# Exploring a nanobody interface on a DUF4325 protein

The surface this nanobody covers is mostly helical, with a few strands alongside, and mixes hydrophobic side chains with acidic ones. It belongs to a DUF4325 domain-containing protein from Nitrospinota. Every structure and binding outcome here is computed, not measured.

Target: MKIKLAEVIGEQLASIDDGKKLFDLLMPVMKEKQNAVLDLSGVKTLLTPFLHGGIGPLFDFYDKGMIMARLSIANASAEQLKKINEYIDNTDRRDTQSTHREIMEDLFDEDDLNDLGM

Starting nanobody: QVQLVESGGGLVQAGGSLRLSCAASGRTDNIDISGWFRQAPGKEREFVAVVYVIFIKTDYAHSVKGRFTISRDNAKNTVYLQMNSLKPEDTAVYYCAVRRLQDDDTFYAYWGQGTQVTVSS

Modelled complex:
Amino acid sequence: MKIKLAEVIGEQLASIDDGKKLFDLLMPVMKEKQNAVLDLSGVKTLLTPFLHGGIGPLFDFYDKGMIMARLSIANASAEQLKKINEYIDNTDRRDTQSTHREIMEDLFDEDDLNDLGM
Amino acid sequence: QVQLVESGGGLVQAGGSLRLSCAASGRTDNIDISGWFRQAPGKEREFVAVVYVIFIKTDYAHSVKGRFTISRDNAKNTVYLQMNSLKPEDTAVYYCAVRRLQDDDTFYAYWGQGTQVTVSS
């Protein structure tokens, strides 16, 4: 599921209330064990309150490893990526080895693709 | 659309070190996760190490944590696995894998053909 933030929410991503709109989109994706791509094309402002409203509450339900595996980011500037990474680094860090292993084995399942260099 | 070539495997004595490389070529833009897996004879393939490219975060299987280090060179599109304090139990074929976000917004996983690591006692 690709989410074009500027189109779906707005170009000024600065408030917790706007962040909650993102959280409401992401929570079903996480529950269904699907992937989300956050497309930052056209985003002019990205502030911590938005990340706190949108990404922060996911940590109440999912380990950091699950969130990093299911959430991808496209078309972000280096500054925008830095803000997102700093936010995630400062947020809850309860990762487990068994959860992480399951995610990685599922993401790289051979049955989805037989790429033996053929 | 992505070709992966592992190198750096070989025979090493227990306690030794090896550095594996995984060079990616082709469509290497939008690789968001890279990892190493291994398969010993008669066993299922198992996770070894991961780097989350976007989030600049690494993690490891419990059995290798503290001994192995995954790293990456963006300019060369190459992922490394530094393996220290090697044990006979680390003997396996080591595979690299990457996940790429495709132009149609789907994720696709690519695998290398593997490199043999043999640790003698």

Numbering is sequential along each chain, not by an antibody scheme. Mutations are always in the nanobody, and each trial builds on and is compared with the best design so far.

## Trial 1: D32Q + L101I

In CDR1, D32 hydrogen-bonds to target S72, while L101 in CDR3 rests on target V37. What do an amide and a differently branched side chain do?

Prediction: The pair comes out ahead and is carried forward. Q32 bonds to the backbone of target A69, perhaps because glutamine reaches farther and can donate a hydrogen bond. I101 keeps the V37 contact, and nanobody R45 gains a salt bridge to target D112. Neither mutation can be credited alone.

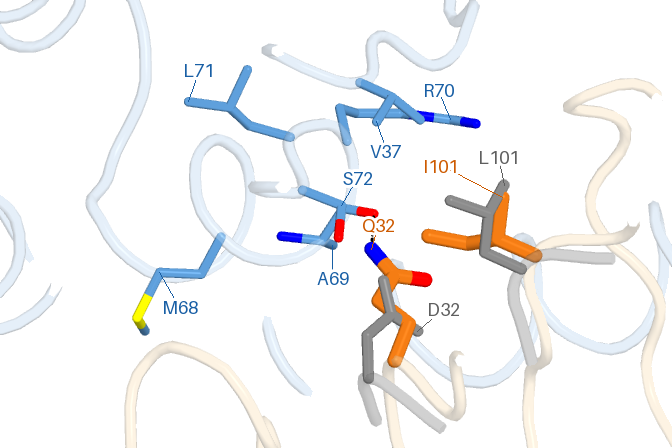
D32Q + L101I near target V37, A69 and S72, with old side chains gray, new ones orange and target residues blue. Here and below, any dashes link polar atoms that lie close in one sampled model; the text counts only contacts that most of the models share.

## Trial 2: A97Y + Y110M

In CDR3, A97 sits against target F108, and Y110 has no lasting contact. How do tyrosine and methionine fare?

Prediction: They are predicted to impair binding greatly. The pose shifts, Y97 only grazes target L107, and M110 finds no steady partner. Nanobody I33 loses target M104 and F108. Tyrosine may be too bulky at 97.

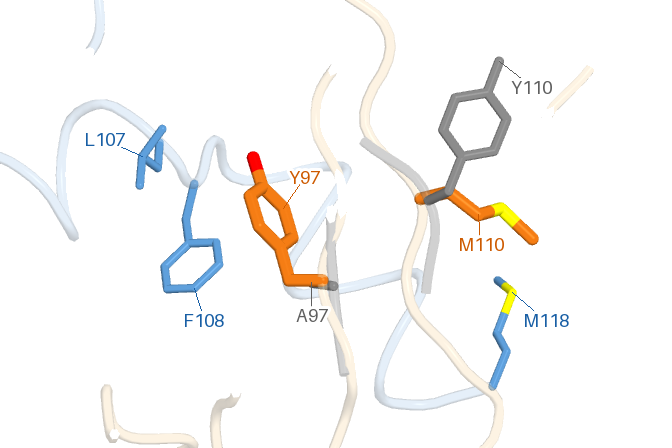
A97Y + Y110M near target L107, F108 and M118.

## Trial 3: F55D + A109N

F55 in CDR2 nestles among target M68, L71, I73 and I88. A109 in CDR3 touches target F108 and D111. What happens when both turn polar?

Prediction: The variant falls far behind, with no reliable placement on the target. Burying aspartate among hydrophobic residues is probably costly, though N109 may contribute.

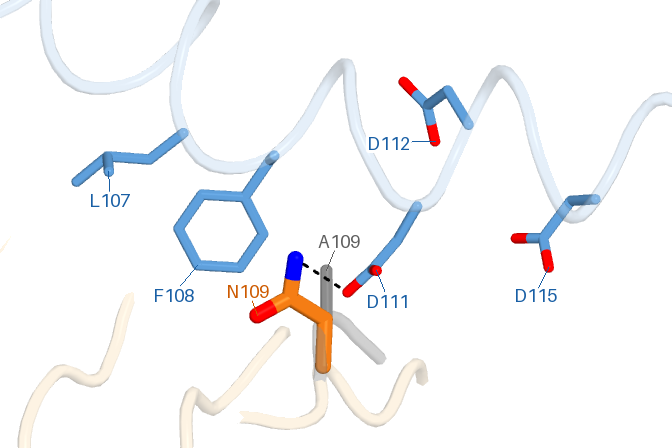
A109N near target F108, D111 and D112.

## Trial 4: R99K + D105N

R99 in CDR3 hydrogen-bonds to target N35 and the A69 backbone, lies against L107 and F108, and pairs with D111, despite the nearby positive R70. Nanobody D105 forms a salt bridge with target K2. Do similar residues serve as well?

Prediction: The pair is inferior by the score. K99 keeps only the packing, and N105 touches K2 without a salt bridge. Losing these polar links probably explains the drop.

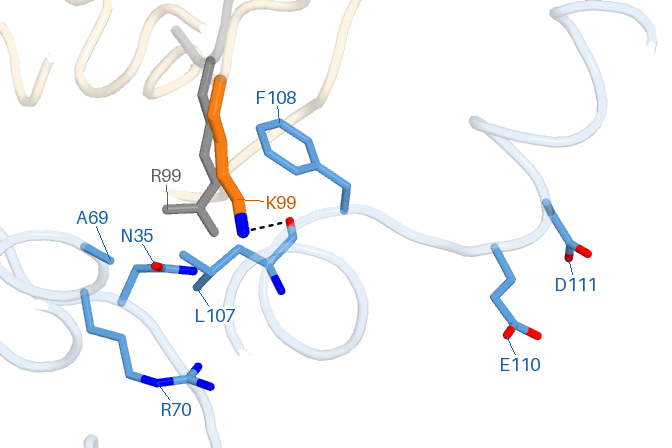
R99K near target N35, A69, F108 and D111.

## Trial 5: Q32D + V50F

Q32 bonds to the backbone of target A69, and V50 in CDR2 touches target M104. What follows from restoring aspartate and adding a ring?

Prediction: Modelled binding diminishes sharply. D32 merely brushes target S72. F50 still meets M104, but nanobody I33 no longer does, which may reflect crowding.

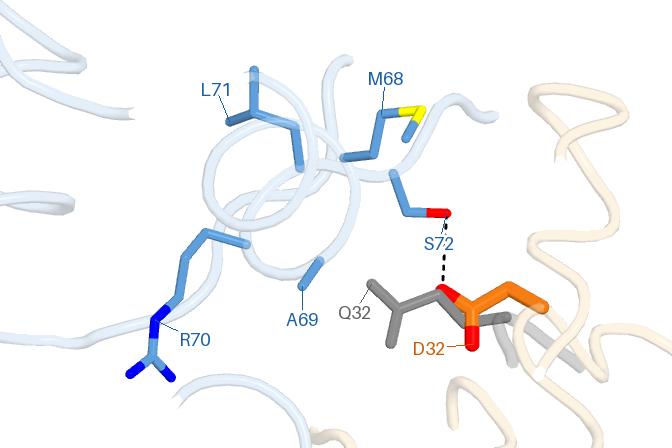
Q32D near target A69 and S72.

## Trial 6: D59G + R99D

D59 in CDR2 touches and hydrogen-bonds to target H100, while R99 links target N35, A69 and D111. What is the effect of removing one side chain and reversing the other's charge?

Prediction: This is predicted to be very harmful, and no dependable pose emerges. Glycine has no side chain to offer H100, and D99 could repel D111.

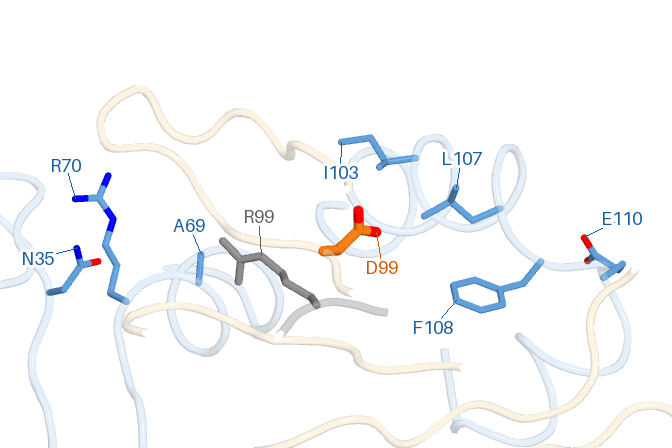
R99D near target N35, A69, R70 and F108.

## Trial 7: F55L + Y110D

F55 occupies the hydrophobic patch around target I73, and Y110 lacks a steady partner. How do leucine and aspartate compare?

Prediction: They come out far behind, with the pose unresolved. Leucine may underfill the patch, or D110 may disturb CDR3 or repel the target's acidic residues.

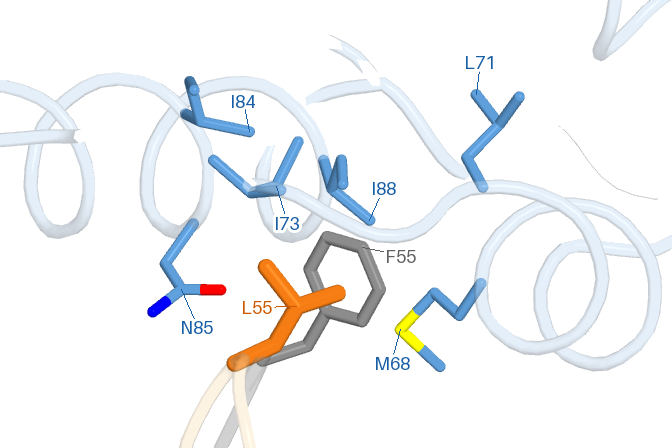
F55L near target M68, L71, I73 and I88.

## Trial 8: Y52R + F55Y

Y52 in CDR2 bonds to the backbone of target G65 and covers M68, A69 and M104. Nanobody F55 also touches M68. What do a charge and a hydroxyl bring?

Prediction: Computed binding is severely impaired, and the placement is uncertain. Both mutations add polarity at largely hydrophobic sites, a plausible cause.

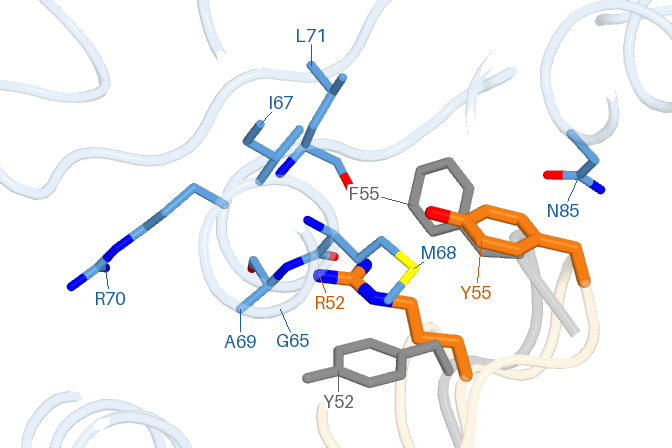
Y52R + F55Y laid onto the earlier design's pose, near target G65, M68, A69 and L71.

## Trial 9: D59T + A97V

D59 bonds to target H100, and A97 touches target F108. How do two small, branched side chains fare?

Prediction: They are predicted to boost binding, and both are carried forward. T59 keeps the H100 bond without a charge, which may suit this acidic target. V97 stays on F108, possibly filling space that tyrosine overfills. Nanobody F107 and Y108 gain contacts with target S72 and D115, respectively. The gain belongs to the pair.

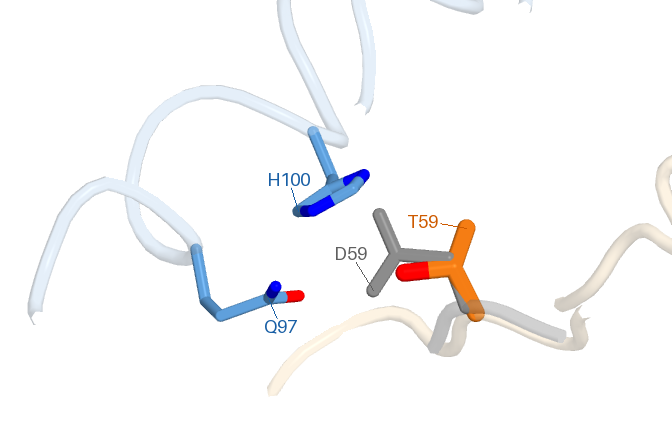
D59T near target Q97 and H100.

## Trial 10: Q32L + T59N

Q32 now bonds to the backbones of target M68 and A69, and T59 to target H100. What changes with leucine and asparagine?

Prediction: The variant is far inferior by the score and has no trustworthy pose. Leucine's side chain cannot hydrogen-bond, and asparagine may fit H100 poorly.

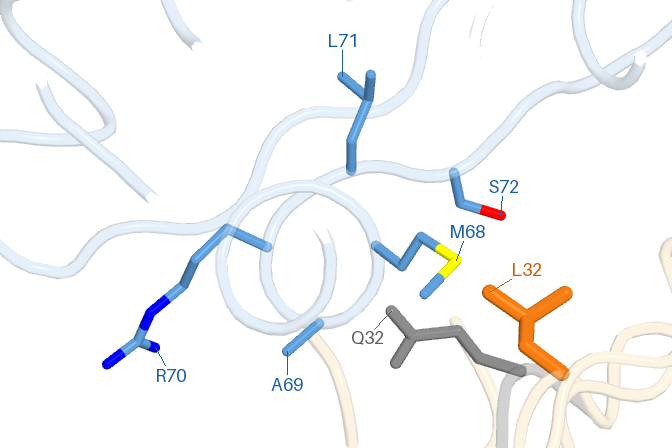
Q32L laid onto the earlier design's pose, near target M68 and A69.

## Trial 11: I33L + A109K

I33 in CDR1 lies on target M104 and F108, and A109 on target F108 and D111. What do an isomer and a positive charge do?

Prediction: Together they are predicted to be very harmful, leaving the docking uncertain. Despite the nearby acids, lysine may be too long here, or leucine's shape may fit badly.

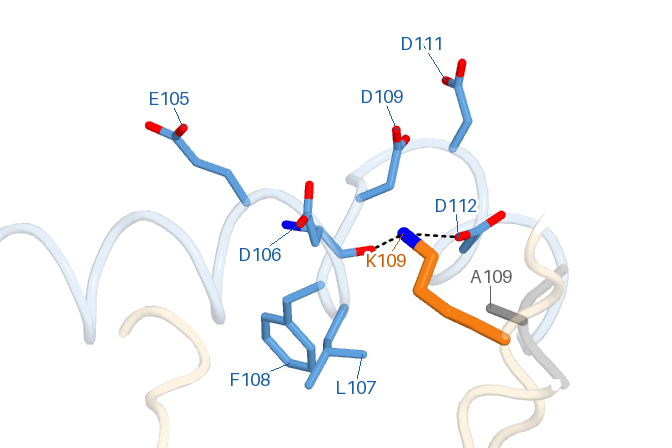
A109K near target F108, D111 and D112.

## Trial 12: I56A + K57R

In CDR2, I56 skims target N85, while K57 touches target M68 and forms a salt bridge with D89. How much do these side chains matter?

Prediction: The pair is predicted to be harmless but no better, so it is not kept. A56 has no steady contact, and R57 retains M68 without the salt bridge, suggesting that this bridge contributes little.

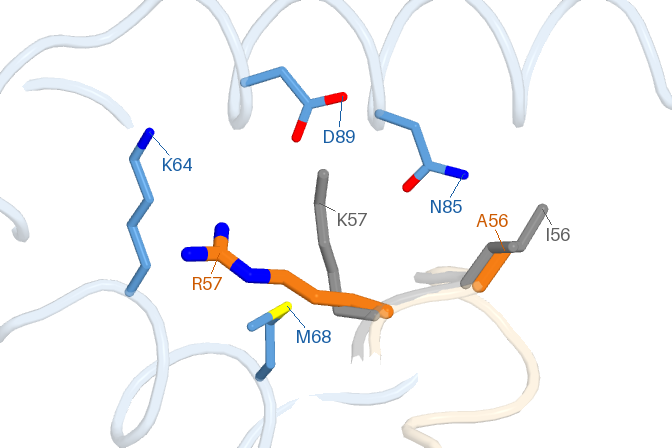
I56A + K57R near target M68, N85 and D89.

## Trial 13: Q32P + R99S

Q32 and R99 both bond to the backbone of target A69, and R99 also reaches target N35, L107, F108 and D111. What happens with proline and serine?

Prediction: Expected binding diminishes greatly, with no settled pose. Proline cannot donate hydrogen bonds, and serine is probably too short to replace arginine.

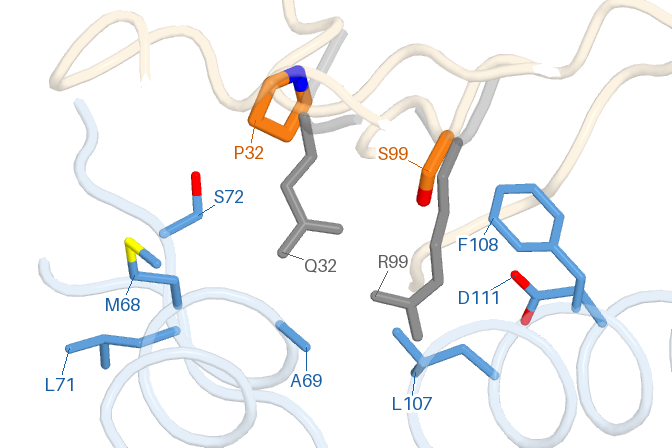
Q32P + R99S laid onto the earlier design's pose, near target M68, A69, F108 and D111.

## Trial 14: I33Y + F55Y

I33 contacts target M104 and F108, and F55 the patch around target I73. How does tyrosine suit these sites?

Prediction: The design lands far behind, without a reliable pose. Y33 may be too large, and the Y55 hydroxyl may lack a partner.

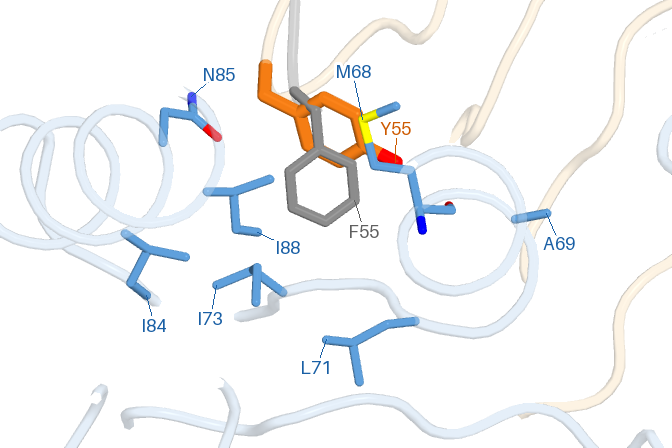
F55Y laid onto the earlier design's pose, near target M68, L71, I73 and I88.

## Trial 15: I33K + Y52K

I33 and Y52 share target M104, and Y52 also bonds to the backbone of target G65. What do two lysines do?

Prediction: They are predicted to impair binding severely, and no credible complex forms. Charges are likely unwelcome on this hydrophobic surface, whatever the target's overall acidity.

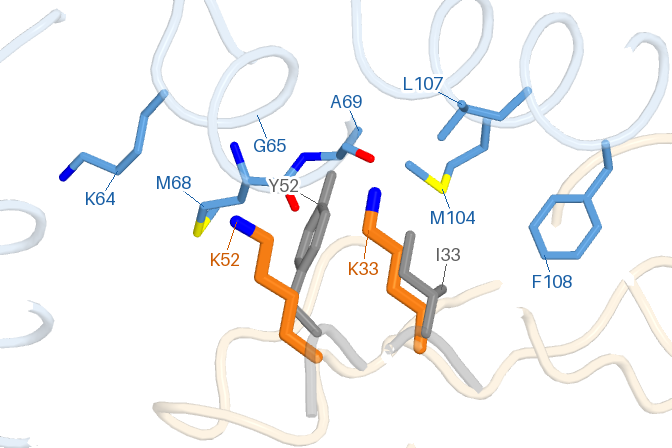
I33K + Y52K laid onto the earlier design's pose, near target G65, M68, M104 and F108.

## Trial 16: Y108A + A109R

Nanobody Y108 in CDR3 bonds to target D115 and touches M118, while A109 meets target F108 and D111. What follows from shrinking one and enlarging the other?

Prediction: The result is far inferior by the score, with the pose undetermined. Alanine gives up the tyrosine's hydroxyl and ring, and arginine may crowd target F108.

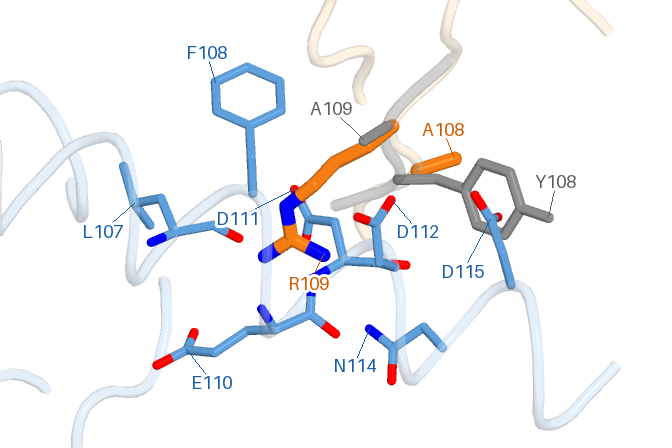
Y108A + A109R near target F108, D111 and D115.

## The resulting design

The best design comes from trial 9 and carries D32Q + D59T + A97V + L101I. It comes out far ahead of the start in the prediction, with moderate confidence in its modelled interface.

Final nanobody: QVQLVESGGGLVQAGGSLRLSCAASGRTDNIQISGWFRQAPGKEREFVAVVYVIFIKTTYAHSVKGRFTISRDNAKNTVYLQMNSLKPEDTAVYYCVVRRIQDDDTFYAYWGQGTQVTVSS

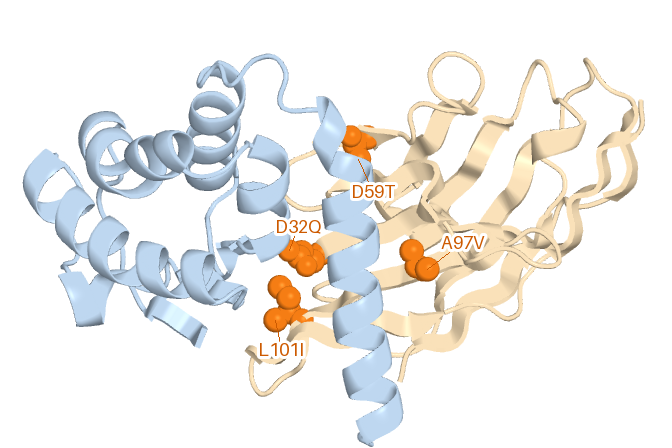
The final complex, with the target pale blue, the nanobody pale orange and side chains that differ from the start as orange spheres.

## What this target wants

Mutations came in pairs, so preferences at single positions remain inferences.

The predictions favor hydrophobic cover of two areas. Target M68, L71, I73 and I88 suit nanobody F55, with Y52 alongside. Target M104 and F108 suit compact side chains at nanobody I33, V50, V97 and A109, supported by framework F37, F47 and W111.

Around this core, they favor precise polar contacts: nanobody Q32 to the backbones of target M68 and A69, T59 to target H100, and R99 to target N35, A69 and D111. The retained design also pairs nanobody D105 with target K2, and Y108 with target D115. Nanobody positions 56 and 57 appear more forgiving.

The predictions argue against large rings at nanobody positions 33, 50 and 97, charges at 33, 52, 55 and 109, and replacing F55 or R99, even with close relatives.